Fitting a nanobody to the helices of FlbT

The starting design is a 123-residue nanobody modelled against a mostly helical face of FlbT, a flagellar biosynthesis repressor from Alphaproteobacteria.

Target sequence: MTLKLTLKPGERIAINGAVLVNGDRRAVFAVENQARILREKDILRPHEADSPAKQIYLPIMMMALEPEEKERFLPHYEARLTEFAEAVTDAAALQTCARLAAAVANEEFYLALTLCRRLIEFEKTRLAHVA

Starting nanobody: QVQLVESGGGLVQAGGSLRLSCAASGATFRIYVLTWFRQAPGKEREFVAAVLLNKIFKTYLPSVKGRFTISRDNAKNTVYLQMSSLKPEDTAVYYCGGYGPESDDDDDDYVYWGQGTQVTVSS

In silico complex, binder last:
Amino acid sequence: MTLKLTLKPGERIAINGAVLVNGDRRAVFAVENQARILREKDILRPHEADSPAKQIYLPIMMMALEPEEKERFLPHYEARLTEFAEAVTDAAALQTCARLAAAVANEEFYLALTLCRRLIEFEKTRLAHVA
Amino acid sequence: QVQLVESGGGLVQAGGSLRLSCAASGATFRIYVLTWFRQAPGKEREFVAAVLLNKIFKTYLPSVKGRFTISRDNAKNTVYLQMSSLKPEDTAVYYCGGYGPESDDDDDDYVYWGQGTQVTVSS
């Protein structure tokens, strides 16, 4: 199955750990094989990690981009997840933490990012109710 | 292809202790996480505790922290739930669920389930 990627001018994309920055014009690519892709909207910059769940996301994203450097980022991920799980009382969020931990343990970093986005959404929903 | 069998339930007085077991057999490499749930009559199934089978990570429902301890014995493919300081509100059928690579991303997507074991705590 071929995946079609359309990139906006200047858009960043990560493919199999390589980060590409598109030029001045819209570009279209066909990806003909299995590839690990992280679109710009899923790339979190360090200054954007302004919540506990985003602080878990950041080291997982770095391990997805640089799997050879996994040991460098794993301790940061573990600390942030432990802190989050100790602070959260919602049963569904705790179950997601366990699933996320399993994904990281099996080096399924893109699945872990998907699960971590659920924790980010949990935070947004909780803040919306309180605010 | 994976079978989960719970045991260790029973009747116990408030303040007492019980140890539940979840024995896994078959293609157990397909399970990454074993999770205890419980369901009281007329209530929704509730997460209690989870443990990863290949890494050190455990998590607990806040109301059971300090009273319940989840552990594993990988040689026996068995996960335990040690319950102490039991309260009448802990009365429920306790289920063991298995999550792994074939599980869906949806919330209730545990692929493997045991039949449950009854825990009754009298006052």
């Amino acid at each position: 199955m071929t995946l079609k990627l359309t990139l906006k001018p200047g858009e960043r994309i990560a493919i199999n750990g390589a980060v590409l920055v598109n030029g001045d014009r819209r570009a279209v690519f066909a990806v003909e094989n299995q590839a690990r892709i992280l679109r710009e909207k899923d790339i979190l910059r360090p200054h954007e990690a302004d919540s506990p769940a985003k602080q878990i996301y950041l080291p997982i994203m770095m391990m997805a981009l640089e799997p050879e450097e996994k040991e460098r980022f794993l301790p940061h991920y573990e600390a942030r997840l432990t802190e989050f799980a100790e602070a959260v009382t919602d049963a569904a969020a705790l179950q997601t933490c366990a699933r996320l931990a399993a994904a990281v343990a099996n080096e399924e970093f893109y699945l872990a990012l998907t699960l971590c986005r659920r924790l980010i959404e949990f935070e947004k929903t909780r803040l919306a109710h309180v605010a | 292809q994976v079978q989960l069998v719970e045991s260790g339930g029973g009747l116990v007085q408030a303040g007492g202790s019980l140890r539940l077991s979840c024995a896994a057999s078959g293609a157990t490499f397909r399970i990454y996480v074993l999770t205890w749930f419980r369901q009281a009559p007329g209530k929704e199934r509730e997460f209690v505790a989870a443990v990863l089978l290949n890494k050190i990570f455990k998590t607990y429902l806040p109301s059971v922290k300090g009273r319940f301890t989840i552990s594993r014995d990988n040689a026996k493919n068995t996960v335990y739930l040690q319950m102490s300081s039991l309260k009448p509100e802990d009365t429920a059928v306790y289920y063991c669920g298995g999550y792994g690579p074939e599980s869906d991303d949806d919330d209730d997507d545990y692929v493997y389930w045991g039949q449950g074991t009854q825990v009754t705590v009298s006052s």

Residues are numbered sequentially along each chain, without an antibody numbering scheme. All structures and binding effects described here are inferred by computation, not observed in experiments.

The nanobody's CDR2 lies across small target side chains: Leu52 meets Ala101 and Ala102, Lys55 meets Ala105, and Phe57 meets Leu81, Cys97 and Ala101. Framework residues Phe37, Phe47 and Pro62 together cover target Thr89, Leu94 and Gln95, while CDR3 gathers around target Arg99. Each candidate is compared with the template, the best design so far.

The first candidate combines A50K in CDR2 with D104G and D109R in CDR3. Ala50 grazes target Ala98, Asp104 has no steady partner, and Asp109 forms a salt bridge with target Arg99. Predicted affinity is lower, and no reliable pose emerges. An arginine facing an arginine could be repulsive, and lysine may crowd Ala98, but the effects cannot be separated.

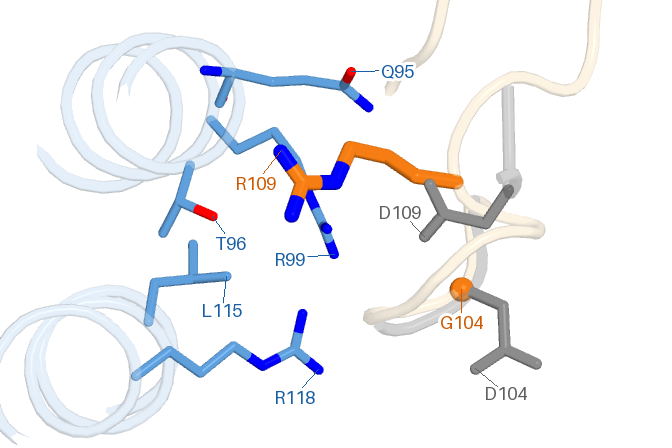
D109R and D104G laid onto the template's pose near target Gln95, Arg99 and Arg118, with old side chains gray, new ones orange and target residues blue. Throughout, dashed lines are the polar contacts of just the one model drawn; the text goes by what most predictions agree on, which may be fewer bonds.

Y32K replaces a CDR1 tyrosine that rests against target Ala102 and Asn106. It is predicted to be neutral, so the template stays. Lysine reaches the same residues, suggesting that the ring is dispensable.

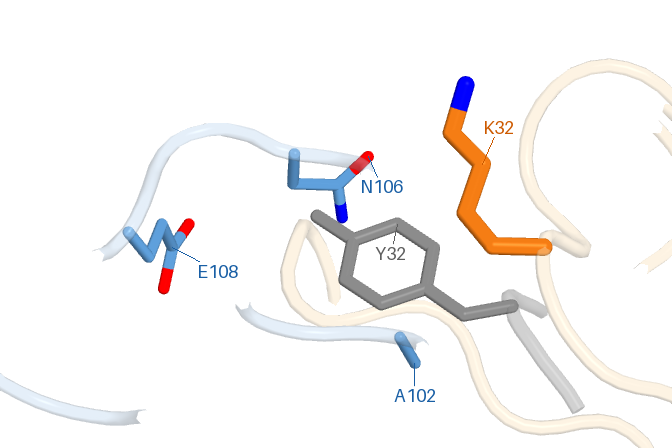
Y32K beside target Ala102, Asn106 and Glu108.

L52V shortens the CDR2 leucine lying on target Ala101 and Ala102. The result is a large predicted gain, and this becomes the template. Valine keeps both contacts and adds target Ala98. Binder Val33 also reaches Ala98, Thr59 meets target Leu94, and Asn54 hydrogen-bonds to target Asn106. Alanines make a shallow surface, and a shorter side chain probably lets the neighboring loops settle closer to it.

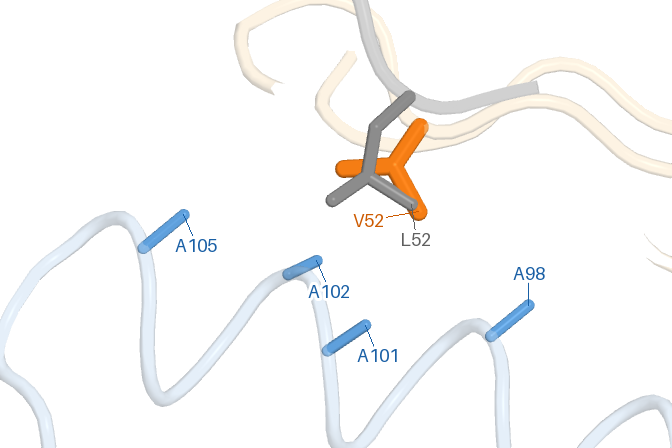
L52V against target Ala98, Ala101, Ala102 and Ala105.

Next come Y99E, P101N and E102V, all in CDR3. Only Tyr99 has a steady partner, target Arg99. The trio is predicted to weaken binding greatly. Glu99 forms a salt bridge with the arginine, the other two remain unengaged, and binder Asp105 loses a backbone hydrogen bond to target Arg118. The new charge pair evidently cannot offset whatever is lost.

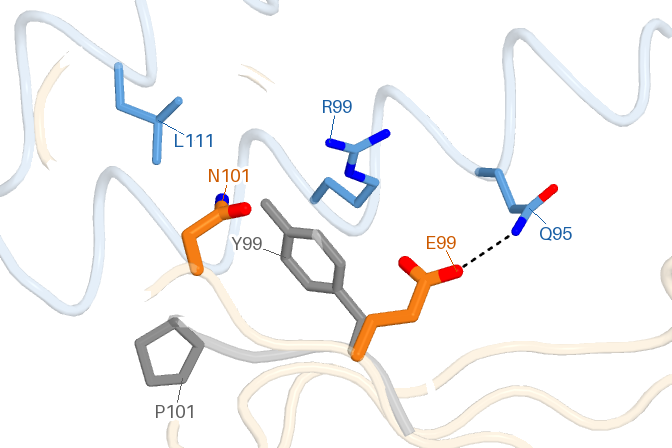
Y99E and P101N with target Gln95, Arg99 and Leu111.

D105T alters the CDR3 residue that makes that backbone bond to target Arg118. Predicted affinity is about unchanged, and the template is kept. Threonine preserves the bond, which needs no particular side chain, and touches target Leu111 to no evident advantage.

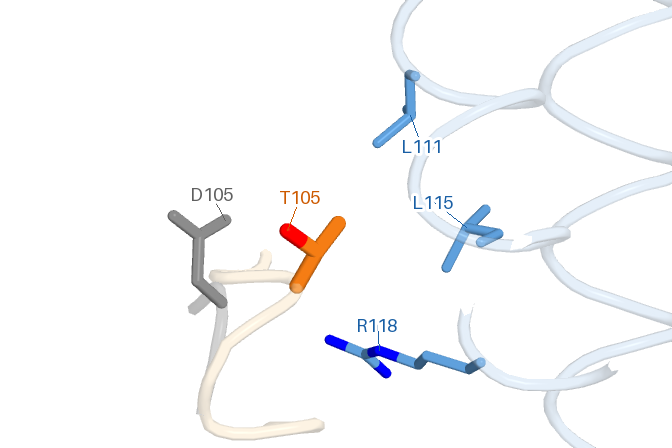
D105T near target Leu111, Leu115 and Arg118.

Another candidate joins Y32K with E102V and D107I. In this template Tyr32 contacts target Asn106, while Glu102 and Asp107 in CDR3 have no steady partners. The combination is predicted to be beneficial, and all three substitutions are carried forward. Ile107 settles against target Leu111, Thr114, Leu115 and Arg118, Lys32 only brushes the target, Val102 stays free, and Asp105 loses its backbone bond. Covering a leucine-rich patch with a hydrophobic side chain is a plausible explanation, although D107I is not tested alone.

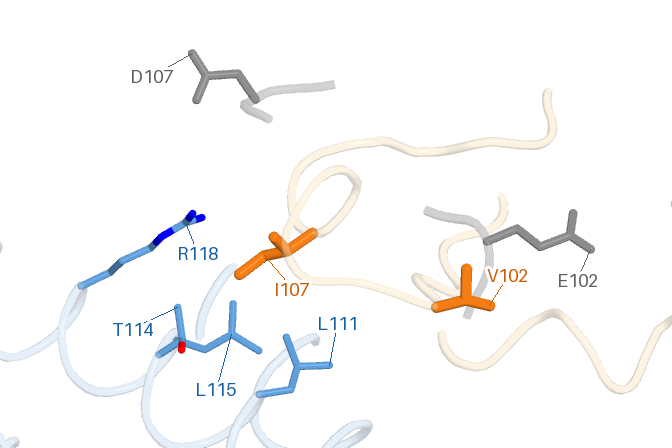
D107I and E102V, with the old binder laid onto the new pose, by target Leu111, Thr114, Leu115 and Arg118.

Y99E is then tried by itself, again replacing the tyrosine against target Arg99. It is predicted to be strongly deleterious. The salt bridge forms, but binder Ile107 slips off target Leu111. An aromatic ring can lie along an arginine and help brace a loop, which may be worth more than an exposed charge pair competing with water.

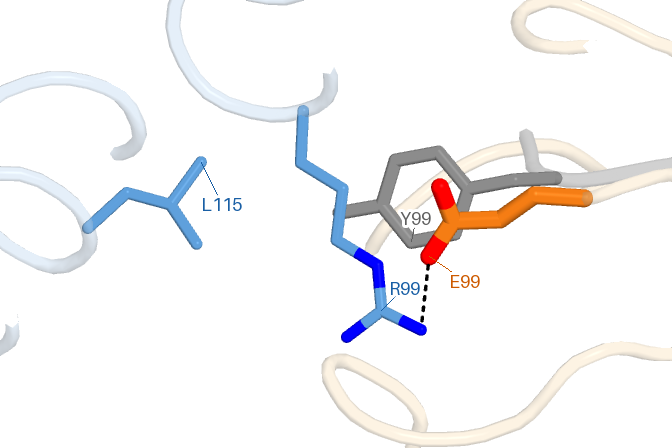
Y99E with target Arg99 and Leu115.

F57L changes the CDR2 phenylalanine that now spans target Leu81, Cys97, Ala98 and Ala101. A large predicted loss follows. Leucine retains only Leu81, and binder Asn54 loses its hydrogen bond to target Asn106. Hydrophobicity alone seems insufficient where the ring's breadth is needed to reach the small residues.

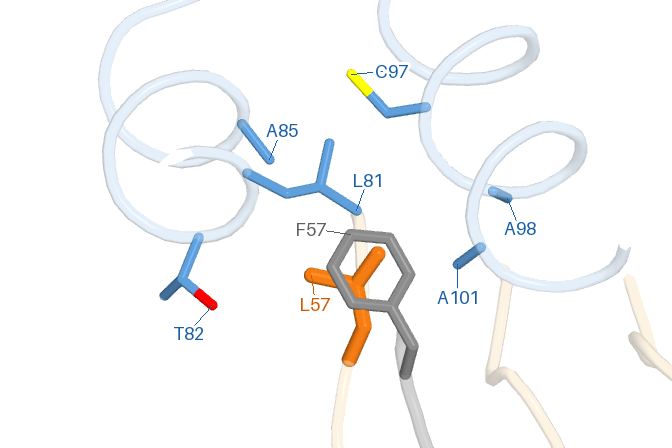
F57L among target Leu81, Cys97, Ala98 and Ala101.

Y110L replaces another CDR3 tyrosine, now resting on target Arg99. Predicted affinity is much lower. Leucine finds no steady partner and the Asn54 bond disappears, although binder Tyr99 gains a hydrogen bond to target Gln95 and the Ile107 backbone gains one to Arg99. Here too, the arginine appears to favor an aromatic neighbor.

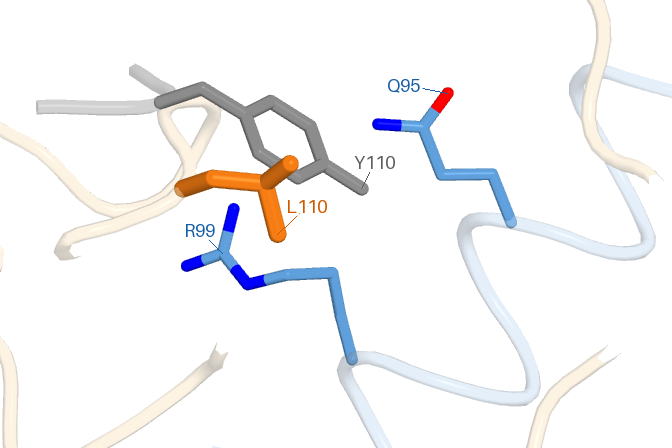
Y110L near target Gln95 and Arg99.

F57W and T59Y in CDR2 come with I107D in CDR3. Phe57 covers the patch around target Cys97, Thr59 touches target Leu94, and Ile107 covers target Leu111 and Leu115. The set is predicted to destabilize the complex severely, and its pose is uncertain. Larger rings may crowd the interface, and aspartate suits leucines poorly, but no single cause can be assigned.

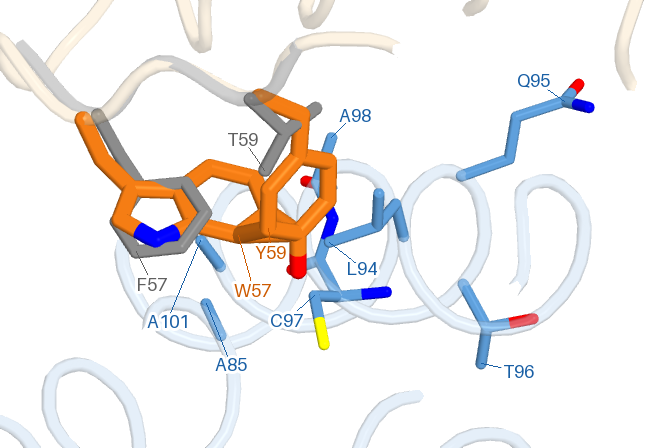
F57W and T59Y laid onto the template's pose near target Leu94, Cys97, Ala98 and Ala101.

V33R in CDR1 is grouped with P101W and I107M. Val33 sits on target Ala98, Pro101 skims target Leu111, and Ile107 lies on the leucine patch. The predicted loss is large, with no dependable pose. A long, charged arginine might fit badly between target Ala98 and Arg99, though the other substitutions could contribute.

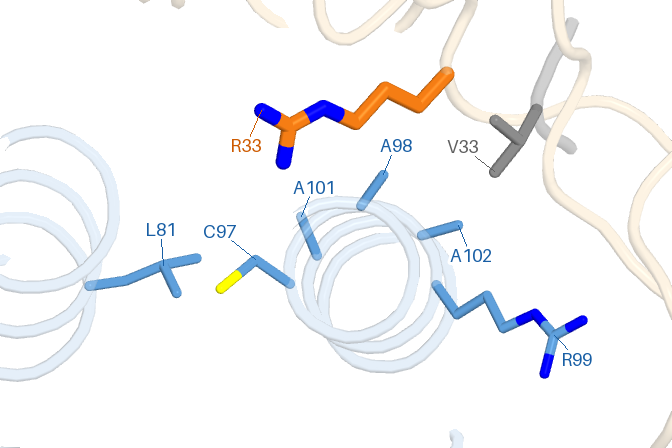
V33R near target Ala98, Arg99, Ala101 and Ala102.

I107T puts a smaller, polar residue where isoleucine contacts target Leu111, Thr114, Leu115 and Arg118. It is predicted to weaken binding. Threonine only grazes target Arg99 and Arg118, while binder Pro101 moves against Leu111. This supports the idea that the patch needs nonpolar bulk.

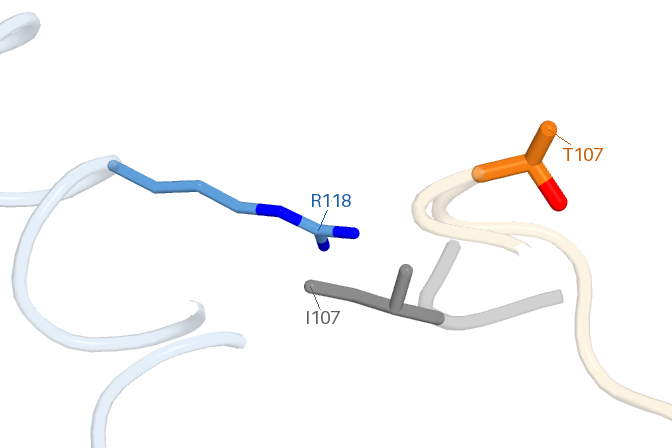
I107T near target Arg118, with the old binder laid onto the new pose.

I107M offers the same patch an unbranched hydrophobic side chain in place of isoleucine. It is predicted to be deleterious. Methionine touches the same target residues, so contacts do not explain the difference; its greater flexibility may make it costlier to hold in place.

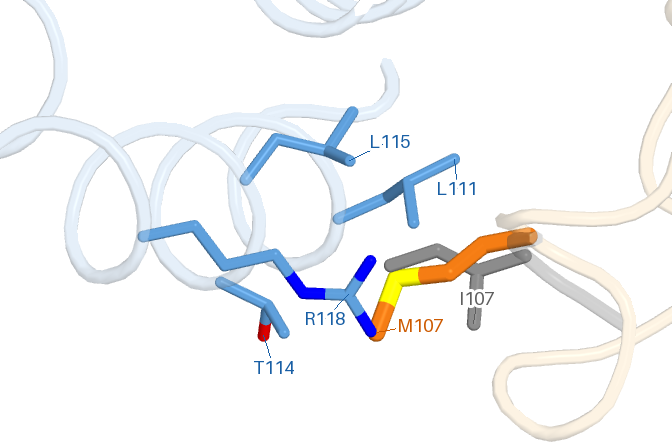
I107M against target Leu111, Thr114, Leu115 and Arg118.

K32N, F57A and Y99E span all three loops. Lys32 brushes target Ala102 and Asn106, Phe57 covers the Cys97 patch, and Tyr99 lies on target Arg99. Predicted affinity falls sharply, and the binder cannot be placed with confidence. Y99E already carries a large predicted penalty alone, and removing the Phe57 ring probably adds to it.

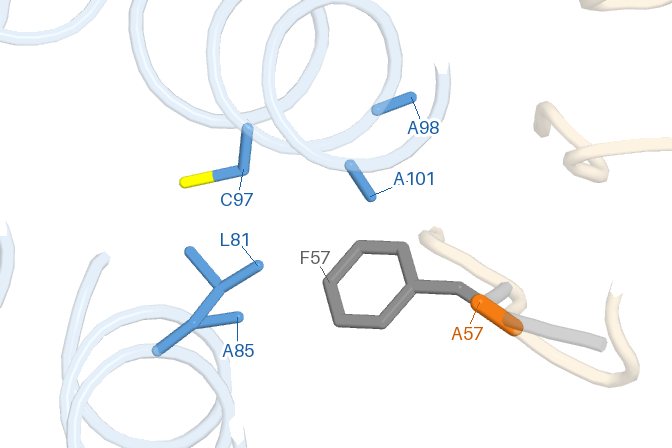
F57A laid onto the template's pose near target Leu81, Cys97, Ala98 and Ala101.

F57Q substitutes an amide for the ring on target Leu81, Cys97, Ala98 and Ala101. It is predicted to destabilize the complex greatly, leaving no trustworthy pose. This nonpolar site probably offers little to repay stripping water from glutamine.

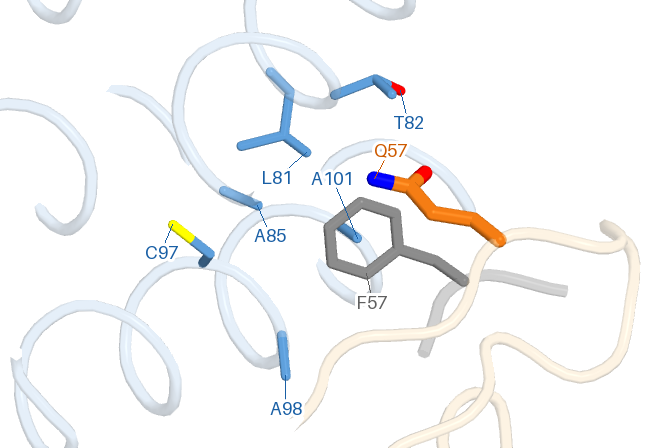
F57Q among target Leu81, Ala85, Cys97 and Ala101.

K55S in CDR2 is combined with Y99L and I107P. Lys55 now forms a salt bridge with target Glu78, Tyr99 contacts target Arg99, and Ile107 covers the leucine patch. The outcome is a predicted loss. Ser55 skims target Ala105 and Leu99 still meets Arg99. Pro107 leaves Leu111 and Thr114 and gains contact with Arg99, including a backbone hydrogen bond, while binder Asp108 and Tyr110 both lose that arginine. A reshaped CDR3 may be responsible.

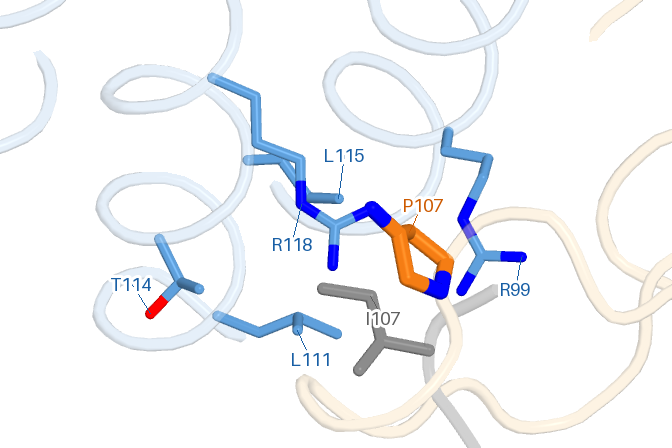
I107P with target Arg99, Leu111, Leu115 and Arg118.

K55S is also tried with V33L and D104S. Lys55 pairs with target Glu78, Val33 touches target Ala98, and Asp104 grazes target Leu111. This candidate is predicted to strengthen binding and becomes the template. Leu33 reaches both Ala98 and Arg99, while the serines barely engage the target. Binder Asn54 adds a hydrogen bond to the backbone of target Ala105, and Phe57 gains target Ala85, though Phe47 and Val52 shed some contacts. Leucine may fill its space better and Ser55 may let CDR2 settle, but the credit belongs to the group.

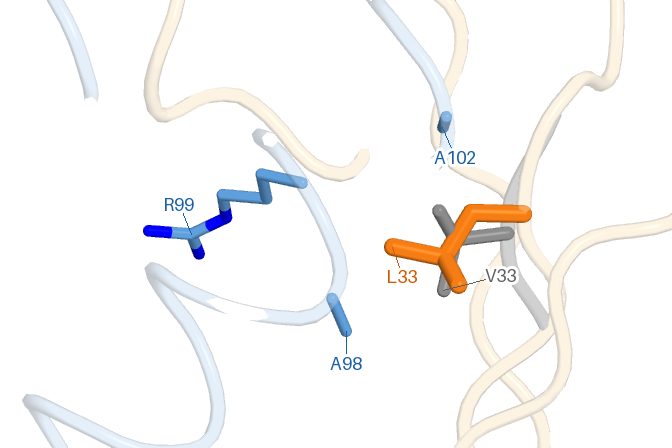
V33L against target Ala98, Arg99 and Ala102.

That candidate is the best overall. It carries Y32K, V33L, L52V, K55S, E102V, D104S and D107I, with a confidently modelled interface and much higher predicted affinity than the start.

Final nanobody: QVQLVESGGGLVQAGGSLRLSCAASGATFRIKLLTWFRQAPGKEREFVAAVVLNSIFKTYLPSVKGRFTISRDNAKNTVYLQMSSLKPEDTAVYYCGGYGPVSSDDIDDYVYWGQGTQVTVSS

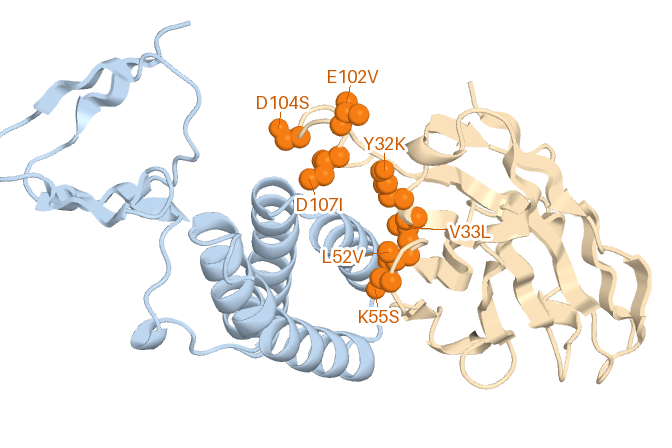
The final complex, with the target pale blue, the binder pale orange and side chains that differ from the start as orange spheres.

The predictions favor a binder that fits closely over FlbT's alanine-rich helix. That means compact valine at binder position 52, phenylalanine at 57 across target Leu81, Cys97 and their neighboring alanines, and, less certainly, leucine at 33. Binder Asn54 supplies hydrogen bonds at target Ala105 and Asn106. In CDR3, the predictions favor keeping tyrosines at 99 and 110 near target Arg99, with Asp108 pairing with Arg99 and Arg118, and branched, hydrophobic isoleucine at 107 over target Leu111 and Leu115. Binder positions 32 and 105 appear more forgiving.

They disfavor smaller or polar replacements for Phe57, threonine or methionine at 107, leucine at 110, and trading the Tyr99 ring for a salt bridge. Long positive side chains facing target Ala98 or Arg99 also look risky, although that evidence comes only from combined substitutions.